# Reading an antibody interface on a BRCT domain-containing protein

The target is a BRCT domain-containing protein from *Lactobacillus*.

Target sequence: MRRKDILKNLSFCITGKTFEKTQAEMAEVVISYGGKVRQNVSPNTDYLIRGIQVAKNIKGGLSESEKRAIRYEVPVMKYEELLDEIKNDKGKRLRELAKMRRKSNI

Starting antibody, VH (H:) and VL (L:), each numbered sequentially: VH: EVQLLESGGGLVQPGGSLRLSCAASGISISRPYGMYWVRQAPGKGLEWIGSIERLSGSTTYYADSAKGRFTISRDNSKNTLYLQMNSLRAEDTAVYYCARESVRGFYRIDLWGQGTLVTVSS VL: DIQMTQSPSSLSASVGDRVTITCQASESVDYNNLAWYQQKPGKAPKLLIYRASILQSGVPSRFSGSGSGTDFTLTISSLQPEDFATYYCQQFKGFFAPGVTFGGGTKVEIK

This is the structural model for those sequences.
């Protein structure tokens, strides 16, 4: 499977950063695997990727992206979890879940 | 309309085996729902036993209390989840619930069966 | 594994009282993936609150949840006769194959 096929046709938003990567650097990784990165969470977003440190860190609170993800029922996962799915499963479960969520969005 | 119904409980001797069924109606268990077995001993709290991952149904996970003795499986053609219980012990006496995690809103178990009683006694 | 400690284990209250139940995790709960359930005798648990603070559809607004990290609270603003039950908190850990831990429960009894 080619690198750019792993996240093909998947739409992402990113909030926060990790100790090692900025939001922009995480977006570059997603794009390198064929994913699309958008600025704002919408009903068409497949995943919100969360770093350890959220911009405008509101301790105990949710970022605006996280609030939108809850509203639109967009799955939220850590950047580390995304990398594990790419490494261990070549994104298969990520693509399967997104496809099934689109079909069951009624 | 949408429901889960457990069956197969009953009285069994220590060391025995029992297979529980969880029949789904109004939903298809082949869809990417996380499915769970949770038990409750008489007068006690809820205890997670195991789960089957929401996609393709190929991977199962177990609490330490069940590992090696219990097996979760599903039969998509019968729309039924199973819990095979072997080497049963007195401490396995409980009401056993099957439950579903919603695909739409991860992190919530929003549908429970009514439970089936397993009694392990000599 | 994450241990979940509920307090109190039981309480007695009158109709109309404000009731507060707490749940403490042994480590931080990811994404506030903490749920609250109500269970009446002989019945299956019923979901009340998910992600610490979001009310499940069909659940009365007198129920509310709060907290983050390790400390979580379920509040019933004005206790009703149908609210006498046992309440459980529950956490999820992981994304595709979440580990699950329940608290020990809090029994709410009529005074």
């Amino acid at each position: 499977m080619r690198r750019k096929d792993i996240l093909k046709n998947l739409s992402f938003c990113i909030t926060g950063k990790t100790f090692e990567k900025t939001q922009a650097e995480m977006a570059e990784v997603v794009i390198s695997y064929g994913g699309k990165v958008r600025q704002n969470v919408s009903p068409n977003t497949d995943y919100l990727i969360r770093g350890i440190q959220v911009a405008k860190n509101i301790k105990g609170g949710l970022s605006e992206s996280e609030k939108r993800a809850i509203r639109y029922e967009v799955p939220v996962m850590k950047y580390e979890e995304l990398l594990d799915e790419i490494k261990n499963d070549k994104g298969k479960r990520l693509r399967e879940l997104a496809k099934m969520r689109r079909k069951s969005n009624i | 309309e949408v429901q889960l119904l457990e069956s197969g409980g009953g009285l069994v001797q220590p060391g025995g085996s029992l297979r529980l069924s969880c029949a789904a109606s109004g939903i298809s268990i082949s869809r990417p729902y996380g499915m769970y077995w949770v038990r409750q001993a008489p007068g006690k709290g809820l205890e997670w036993i195991g789960s089957i991952e929401r996609l393709s149904g190929s991977t199962t996970y177990y609490a330490d209390s069940a590992k090696g003795r219990f097996t979760i499986s599903r039969d998509n053609s019968k729309n039924t989840l199973y819990l095979q219980m072997n080497s049963l012990r007195a401490e396995d006496t409980a009401v056993y619930y099957c439950a579903r995690e919603s695909v739409r809103g991860f992190y919530r178990i929003d549908l429970w069966g009514q439970g089936t009683l397993v009694t392990v006694s000599s | 594994d994450i241990q979940m400690t509920q307090s109190p284990s039981s309480l007695s209250a009158s109709v109309g009282d404000r009731v507060t139940i707490t749940c403490q995790a042994s480590e931080s709960v990811d994404y506030n993936n903490l749920a609250w359930y109500q269970q009446k005798p002989g019945k299956a648990p019923k979901l009340l609150i998910y992600r610490a603070s979001i009310l499940q559809s069909g659940v009365p607004s007198r129920f509310s949840g709060s907290g983050s990290g390790t400390d979580f609270t379920l509040t019933i603003s004005s206790l009703q006769p149908e609210d006498f039950a046992t309440y459980y908190c529950q956490q999820f850990k992981g994304f595709f194959a979440p580990g699950v831990t329940f608290g020990g429960g809090t029994k709410v009894e009529i005074k």

Every structure and binding effect described here was computed, not measured.

## CDR-L3 and CDR-L1 beside the helices

The first variant combined H:E53->Y + L:N32->L + L:F96->E. In the parent, here the starting design, H:E53 (CDR-H2) formed a salt bridge with the target's R93. L:N32 (CDR-L1) only grazed G60, while L:F96 (CDR-L3) lay against E85, R93, L94 and L97. The modelled interface deteriorated sharply, and the parent stayed. The variant could not be placed reliably, so its new contacts cannot be read. One likely problem is that glutamate put a charge where an aromatic ring had met two leucines.

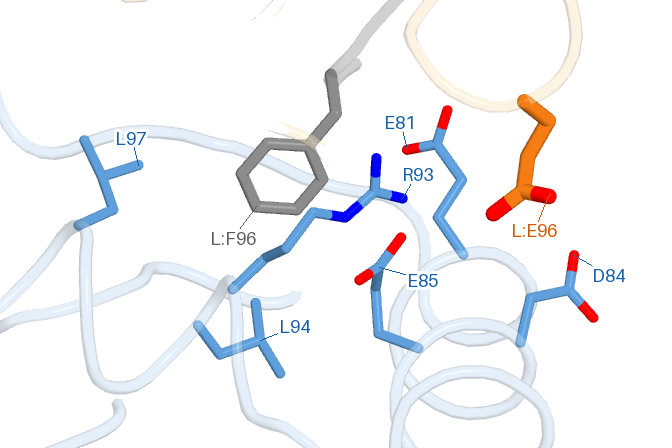
Close-up of L:F96->E laid onto the earlier pose, with the old side chain gray, the new one orange and target residues including E85, R93, L94 and L97 blue. Dashes in these pictures mark polar contacts in a single prediction; only those that persist from model to model count as bonds in the text.

The next variant paired L:N32->V + L:Q56->E. L:N32 was still the residue grazing G60, and L:Q56 (CDR-L2) had no lasting contact. The modelled interface improved, and this variant became the parent. V32 now rested against the target's L62 and I70, while E56 still made no lasting contact. A nonpolar side chain probably suits that greasy patch better than asparagine. The leucine seen earlier arrived with two other replacements, so it is no fair comparison.

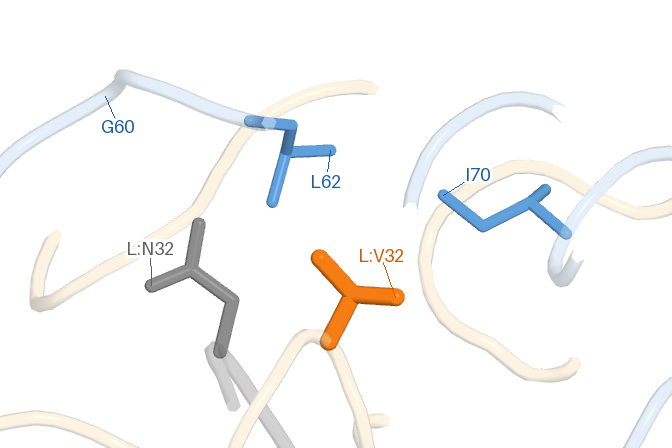
Close-up of L:N32->V with the target's G60, L62 and I70.

H:R31->A + L:F96->Y came next. H:R31 (CDR-H1) had no lasting contact with the target; L:F96 still covered E85, R93, L94 and L97. The modelled interface deteriorated sharply, so the parent was kept. A31 also touched nothing lasting, whereas Y96 kept E85 and R93 but lost both leucines. Tyrosine's added polarity may fit poorly beside them.

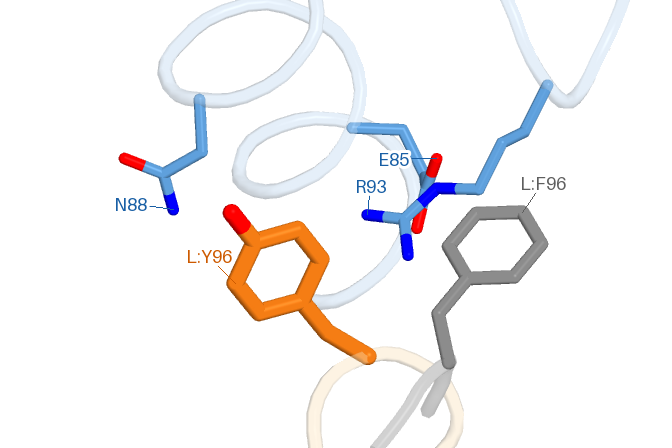
Close-up of L:F96->Y with the target's E85, N88 and R93, the old binder laid onto the new pose.

## CDR-H2 and the charged helix

Another variant carried H:L55->N + H:G105->L. In the parent, H:L55 (CDR-H2) lay against the target's R93, E96 and L97, and H:G105 (CDR-H3) brushed E73. The modelled interface deteriorated, and the parent remained. N55 kept only R93, and L105 made no lasting contact. H:R104 gained a salt bridge with E73, which evidently did not compensate. Losing leucine's nonpolar surface is a plausible cause, though the two replacements were not separated.

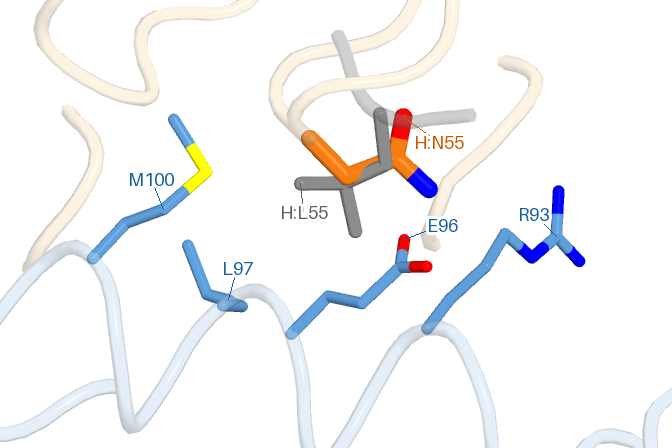
Close-up of H:L55->N with the target's R93, E96, L97 and M100.

Then came H:E53->H + H:V103->W + L:D30->E. H:E53 held its salt bridge with the target's R93, H:V103 (CDR-H3) grazed L97 and R101, and L:D30 (CDR-L1) formed a salt bridge with K78 while sitting near the like-charged E81. The modelled interface deteriorated; the parent was unchanged. H53 made no lasting contact, W103 lay against S104, and E30 formed salt bridges with both R50 and K78. The binder's pose also moved, and several heavy-chain contacts were gained, so the contacts do not explain the result.

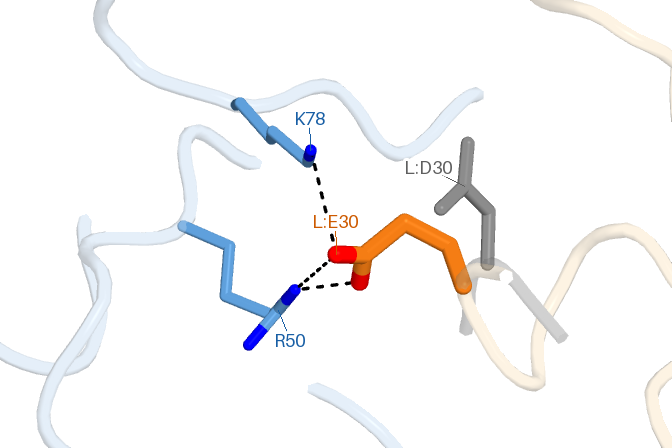
Close-up of L:D30->E with the target's R50 and K78.

## CDR-L1, CDR-H1 and the E73 side of CDR-H3

The following variant joined H:Y107->N + L:N33->Y + L:I54->V. Neither H:Y107 (CDR-H3) nor L:N33 (CDR-L1) had a lasting target contact in the parent, while L:I54 (CDR-L2) lay against I70. The modelled interface improved, and the variant became the parent. Y33 gained a hydrogen bond and close contact with the target's E81, V54 kept I70, and N107 merely grazed V76. The pose shifted too, bringing H:R108 into a salt bridge with E73. Tyrosine's polar hydroxyl and large ring probably helped at E81, but the shared credit cannot be divided.

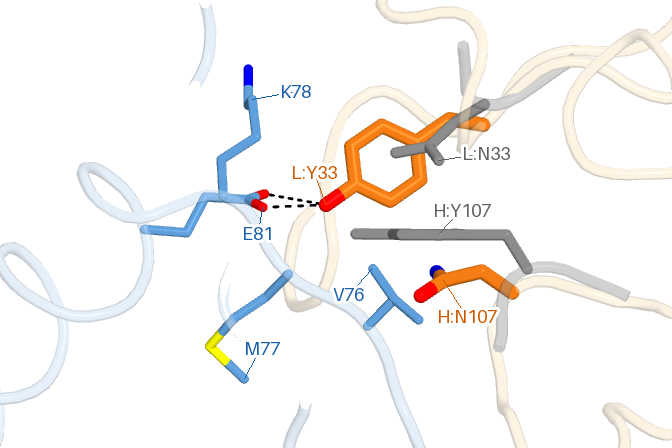
Close-up of L:N33->Y and H:Y107->N with the target's V76, M77, K78 and E81, the old binder laid onto the new pose.

H:P32->S + H:S102->R + H:G105->R were then made together. H:P32 (CDR-H1) lay against the target's M100, H:S102 (CDR-H3) had no lasting contact, and H:G105 shared a backbone-to-backbone hydrogen bond with E73. The modelled interface improved again, and this variant became the parent. S32 lost M100, R102 only brushed I106, and R105 formed a salt bridge with E73. That pairing of opposite charges is a likely contributor. Notably, the salt bridge between H:E53 and R93 disappeared, so it was not indispensable.

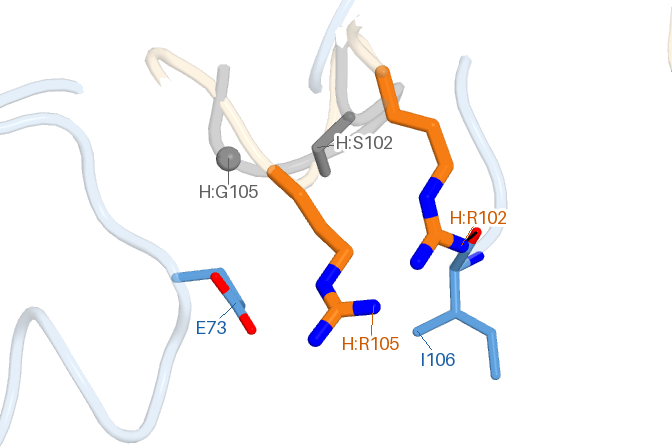
Close-up of H:G105->R and H:S102->R with the target's E73 and I106, the old binder laid onto the new pose.

The next pair was H:R31->D + H:R102->A. H:R31 had no lasting target contact, and H:R102 only brushed I106. The modelled interface was essentially unchanged, and the parent was retained. Neither D31 nor A102 made a lasting contact, in keeping with how little the old side chains had touched. Yet the salt bridge between H:R105 and E73 was also lost, and the contacts do not show what offset it.

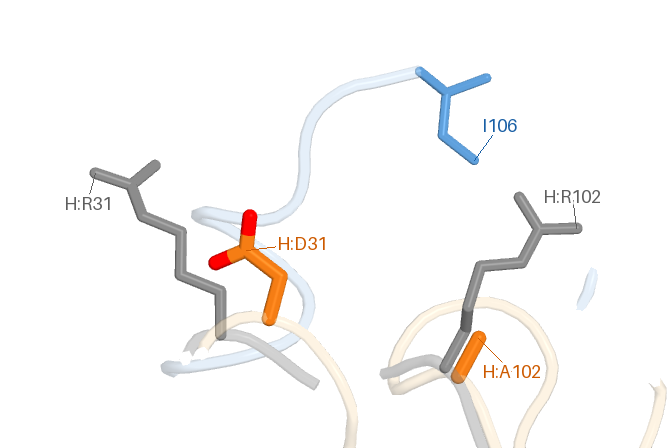
Close-up of H:R102->A and H:R31->D with the target's I106.

## CDR-H2 at E96, with its neighbors

H:S56->D + L:F96->N followed. The backbone of H:S56 (CDR-H2) hydrogen-bonded to the target's E96, and L:F96 still spanned E85, R93, L94 and L97. The modelled interface deteriorated, leaving the parent in place. D56 lost its contact, perhaps because its negative charge is unwelcome near E96. N96 hydrogen-bonded to E85 but gave up R93 and both leucines.

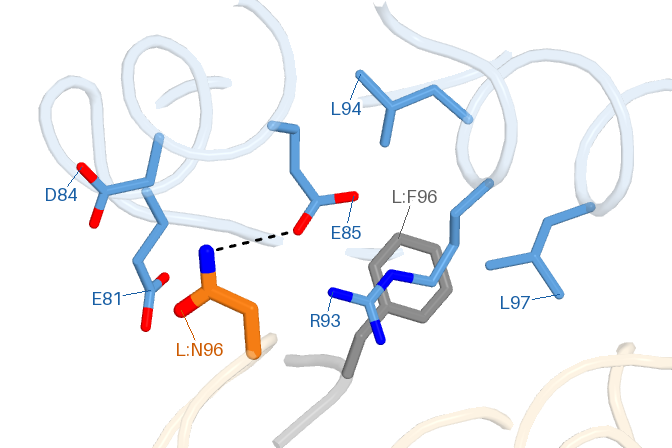
Close-up of L:F96->N with target residues including E85, R93, L94 and L97.

Another variant combined H:L55->Q + H:S56->K + L:Y33->F. H:L55 lay against the target's R93, E96 and M100; the backbone of H:S56 bonded to E96; L:Y33 hydrogen-bonded to E81 and rested on it. The modelled interface deteriorated, so the parent stood. Q55 only grazed its former partners. K56 gained a salt bridge with D89, and F33 lost the bond to E81, as expected without a hydroxyl. Any of these changes could have contributed.

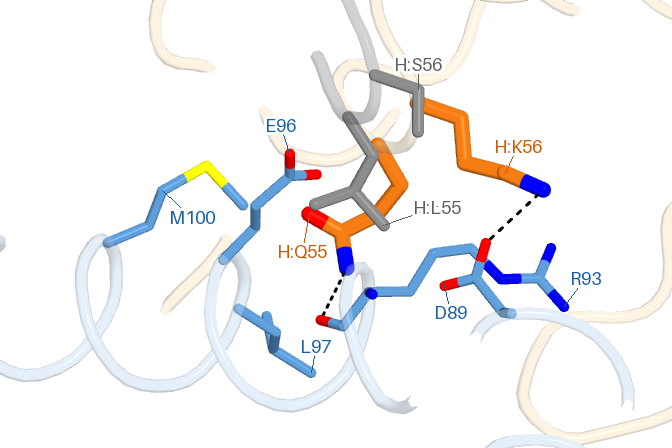
Close-up of H:L55->Q and H:S56->K with the target's D89, R93, E96, L97 and M100.

The variant after that held H:S56->G + H:F106->Y + L:G94->Y. H:S56 made its backbone bond to the target's E96, H:F106 (CDR-H3) lay against L97, and L:G94 (CDR-L3) grazed E81. The modelled interface deteriorated, and the parent was kept. G56 preserved the backbone bond and Y94 still only grazed E81, but Y106 lost L97. The more polar ring may suit that leucine less well; the salt bridge between H:R108 and E73 vanished as well.

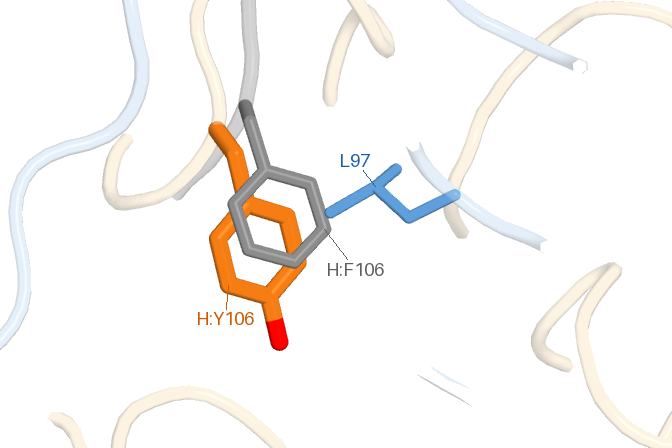
Close-up of H:F106->Y with the target's L97.

## CDR-H3 and the light-chain aromatics

H:F106->H + L:Y31->N + L:F96->Y came together next. H:F106 lay on the target's L97, L:Y31 (CDR-L1) contacted R50 and L62 and hydrogen-bonded to E66, and L:F96 covered E85, R93, L94 and L97. The modelled interface deteriorated, and the parent did not change. H106 just grazed P75 and L97, N31 made no lasting contact, and Y96 again lost both leucines. Reduced nonpolar and aromatic contact is the likely common thread.

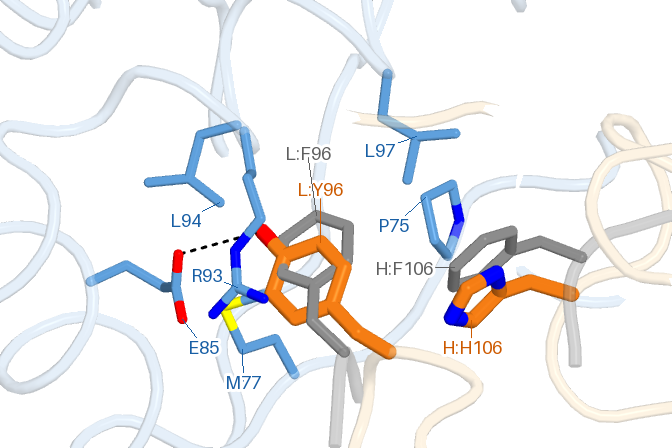
Close-up of L:F96->Y and H:F106->H with target residues including P75, E85, R93, L94 and L97.

In H:S56->A + H:V103->F + L:G94->S, the backbone of H:S56 began bonded to the target's E96. H:V103 contacted M100, R101 and S104, with a backbone bond to R101, and L:G94 grazed E81. The modelled interface deteriorated; the parent remained. A56 kept its bond and added contact with R93, S94 changed little, but F103 retained only S104. The larger phenylalanine may fit poorly there.

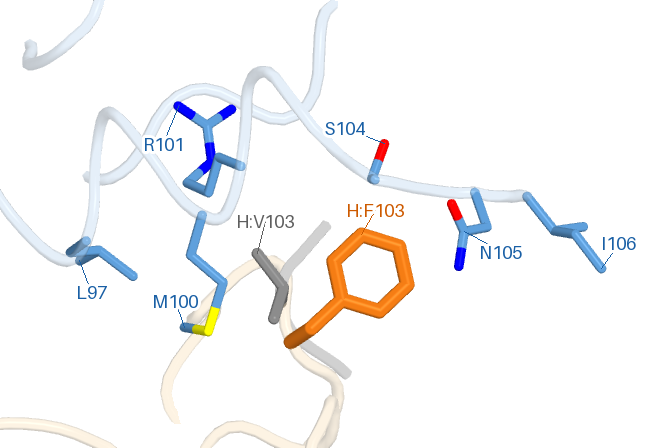
Close-up of H:V103->F with target residues including M100, R101, S104 and I106.

L:S53->A + L:F96->Y was a simpler pairing. L:S53 (CDR-L2) had no lasting target contact, while L:F96 touched E85, R93, L94 and L97. The modelled interface deteriorated, and the parent was retained. A53 also touched nothing lasting, and Y96 once more kept E85 and R93 without the leucines. This points toward position 96, though it does not strictly isolate it.

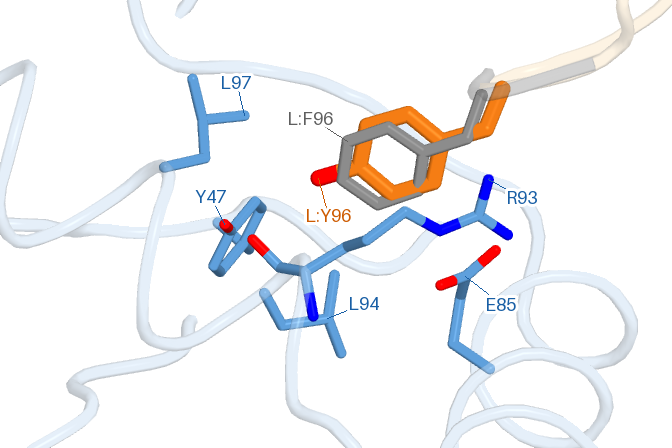
Close-up of L:F96->Y with the target's Y47, E85, R93, L94 and L97.

H:R104->E + L:Y33->N + L:F95->R altered three contacting residues. H:R104 (CDR-H3) touched the target's R101, S104 and I106, with hydrogen bonds to R101 despite their like charges. L:Y33 bonded to E81, and L:F95 (CDR-L3) spanned Y47, P75, V76, M77 and L97. The modelled interface deteriorated sharply, so the parent held. The pose moved: E104 now lay against the like-charged E73, N33 lost E81, and R95 only grazed E81. Replacing F95's nonpolar ring with a charge probably hurt, but the shares are unknown.

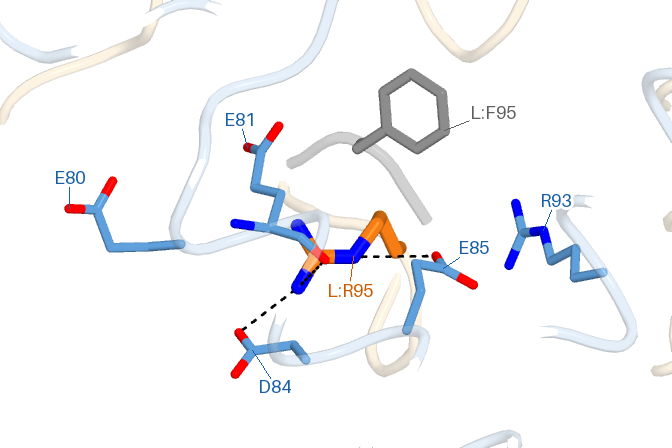
Close-up of L:F95->R with target residues including E81, E85 and R93, the old binder laid onto the new pose.

The overall best was therefore the variant that introduced H:P32->S + H:S102->R + H:G105->R, on top of the replacements carried forward before it. Its modelled interface was far better than the starting design's.

Final antibody, VH and VL: VH: EVQLLESGGGLVQPGGSLRLSCAASGISISRSYGMYWVRQAPGKGLEWIGSIERLSGSTTYYADSAKGRFTISRDNSKNTLYLQMNSLRAEDTAVYYCARERVRRFNRIDLWGQGTLVTVSS VL: DIQMTQSPSSLSASVGDRVTITCQASESVDYVYLAWYQQKPGKAPKLLIYRASVLESGVPSRFSGSGSGTDFTLTISSLQPEDFATYYCQQFKGFFAPGVTFGGGTKVEIK

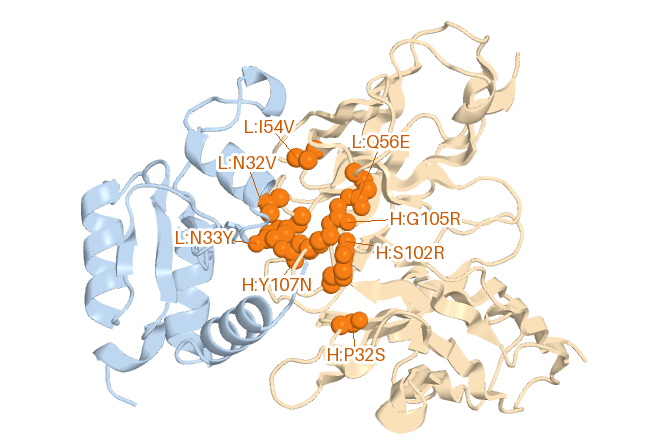
The whole final complex, target pale blue and binder pale orange, with side chains that differ from the start shown as orange spheres.

## What this target wants from a binder

The predictions favor a nonpolar, aromatic center. L:F96 should stay phenylalanine: tyrosine, asparagine and glutamate all accompanied losses, and tyrosine repeatedly gave up L94 and L97. Phenylalanine is also favored at L:F95 and H:F106, and leucine at H:L55, where polar or charged substitutes weakened contacts. Valine at H:V103 fared better than bulkier tryptophan or phenylalanine, always alongside other changes.

Around this center, polarity should match the neighbor. Tyrosine at L:Y33 suits E81, and arginine at H:R105 can pair with E73, although losing that pair once cost nothing overall. Valine at L:V32 favors a nonpolar surface. L:Y31 appears useful near R50, L62 and E66.

Some lessons stay open. H:S56 bonds through its backbone, and glycine or alanine preserved that bond, so their poor outcomes may belong to companion replacements; aspartate beside E96 looks riskier. H:E53 can pair with R93, but the best design managed without that contact. H:R31 and H:R102 seem tolerant. Above all, avoid putting charge or extra polarity against the leucines, and avoid crediting one residue for a result that several share.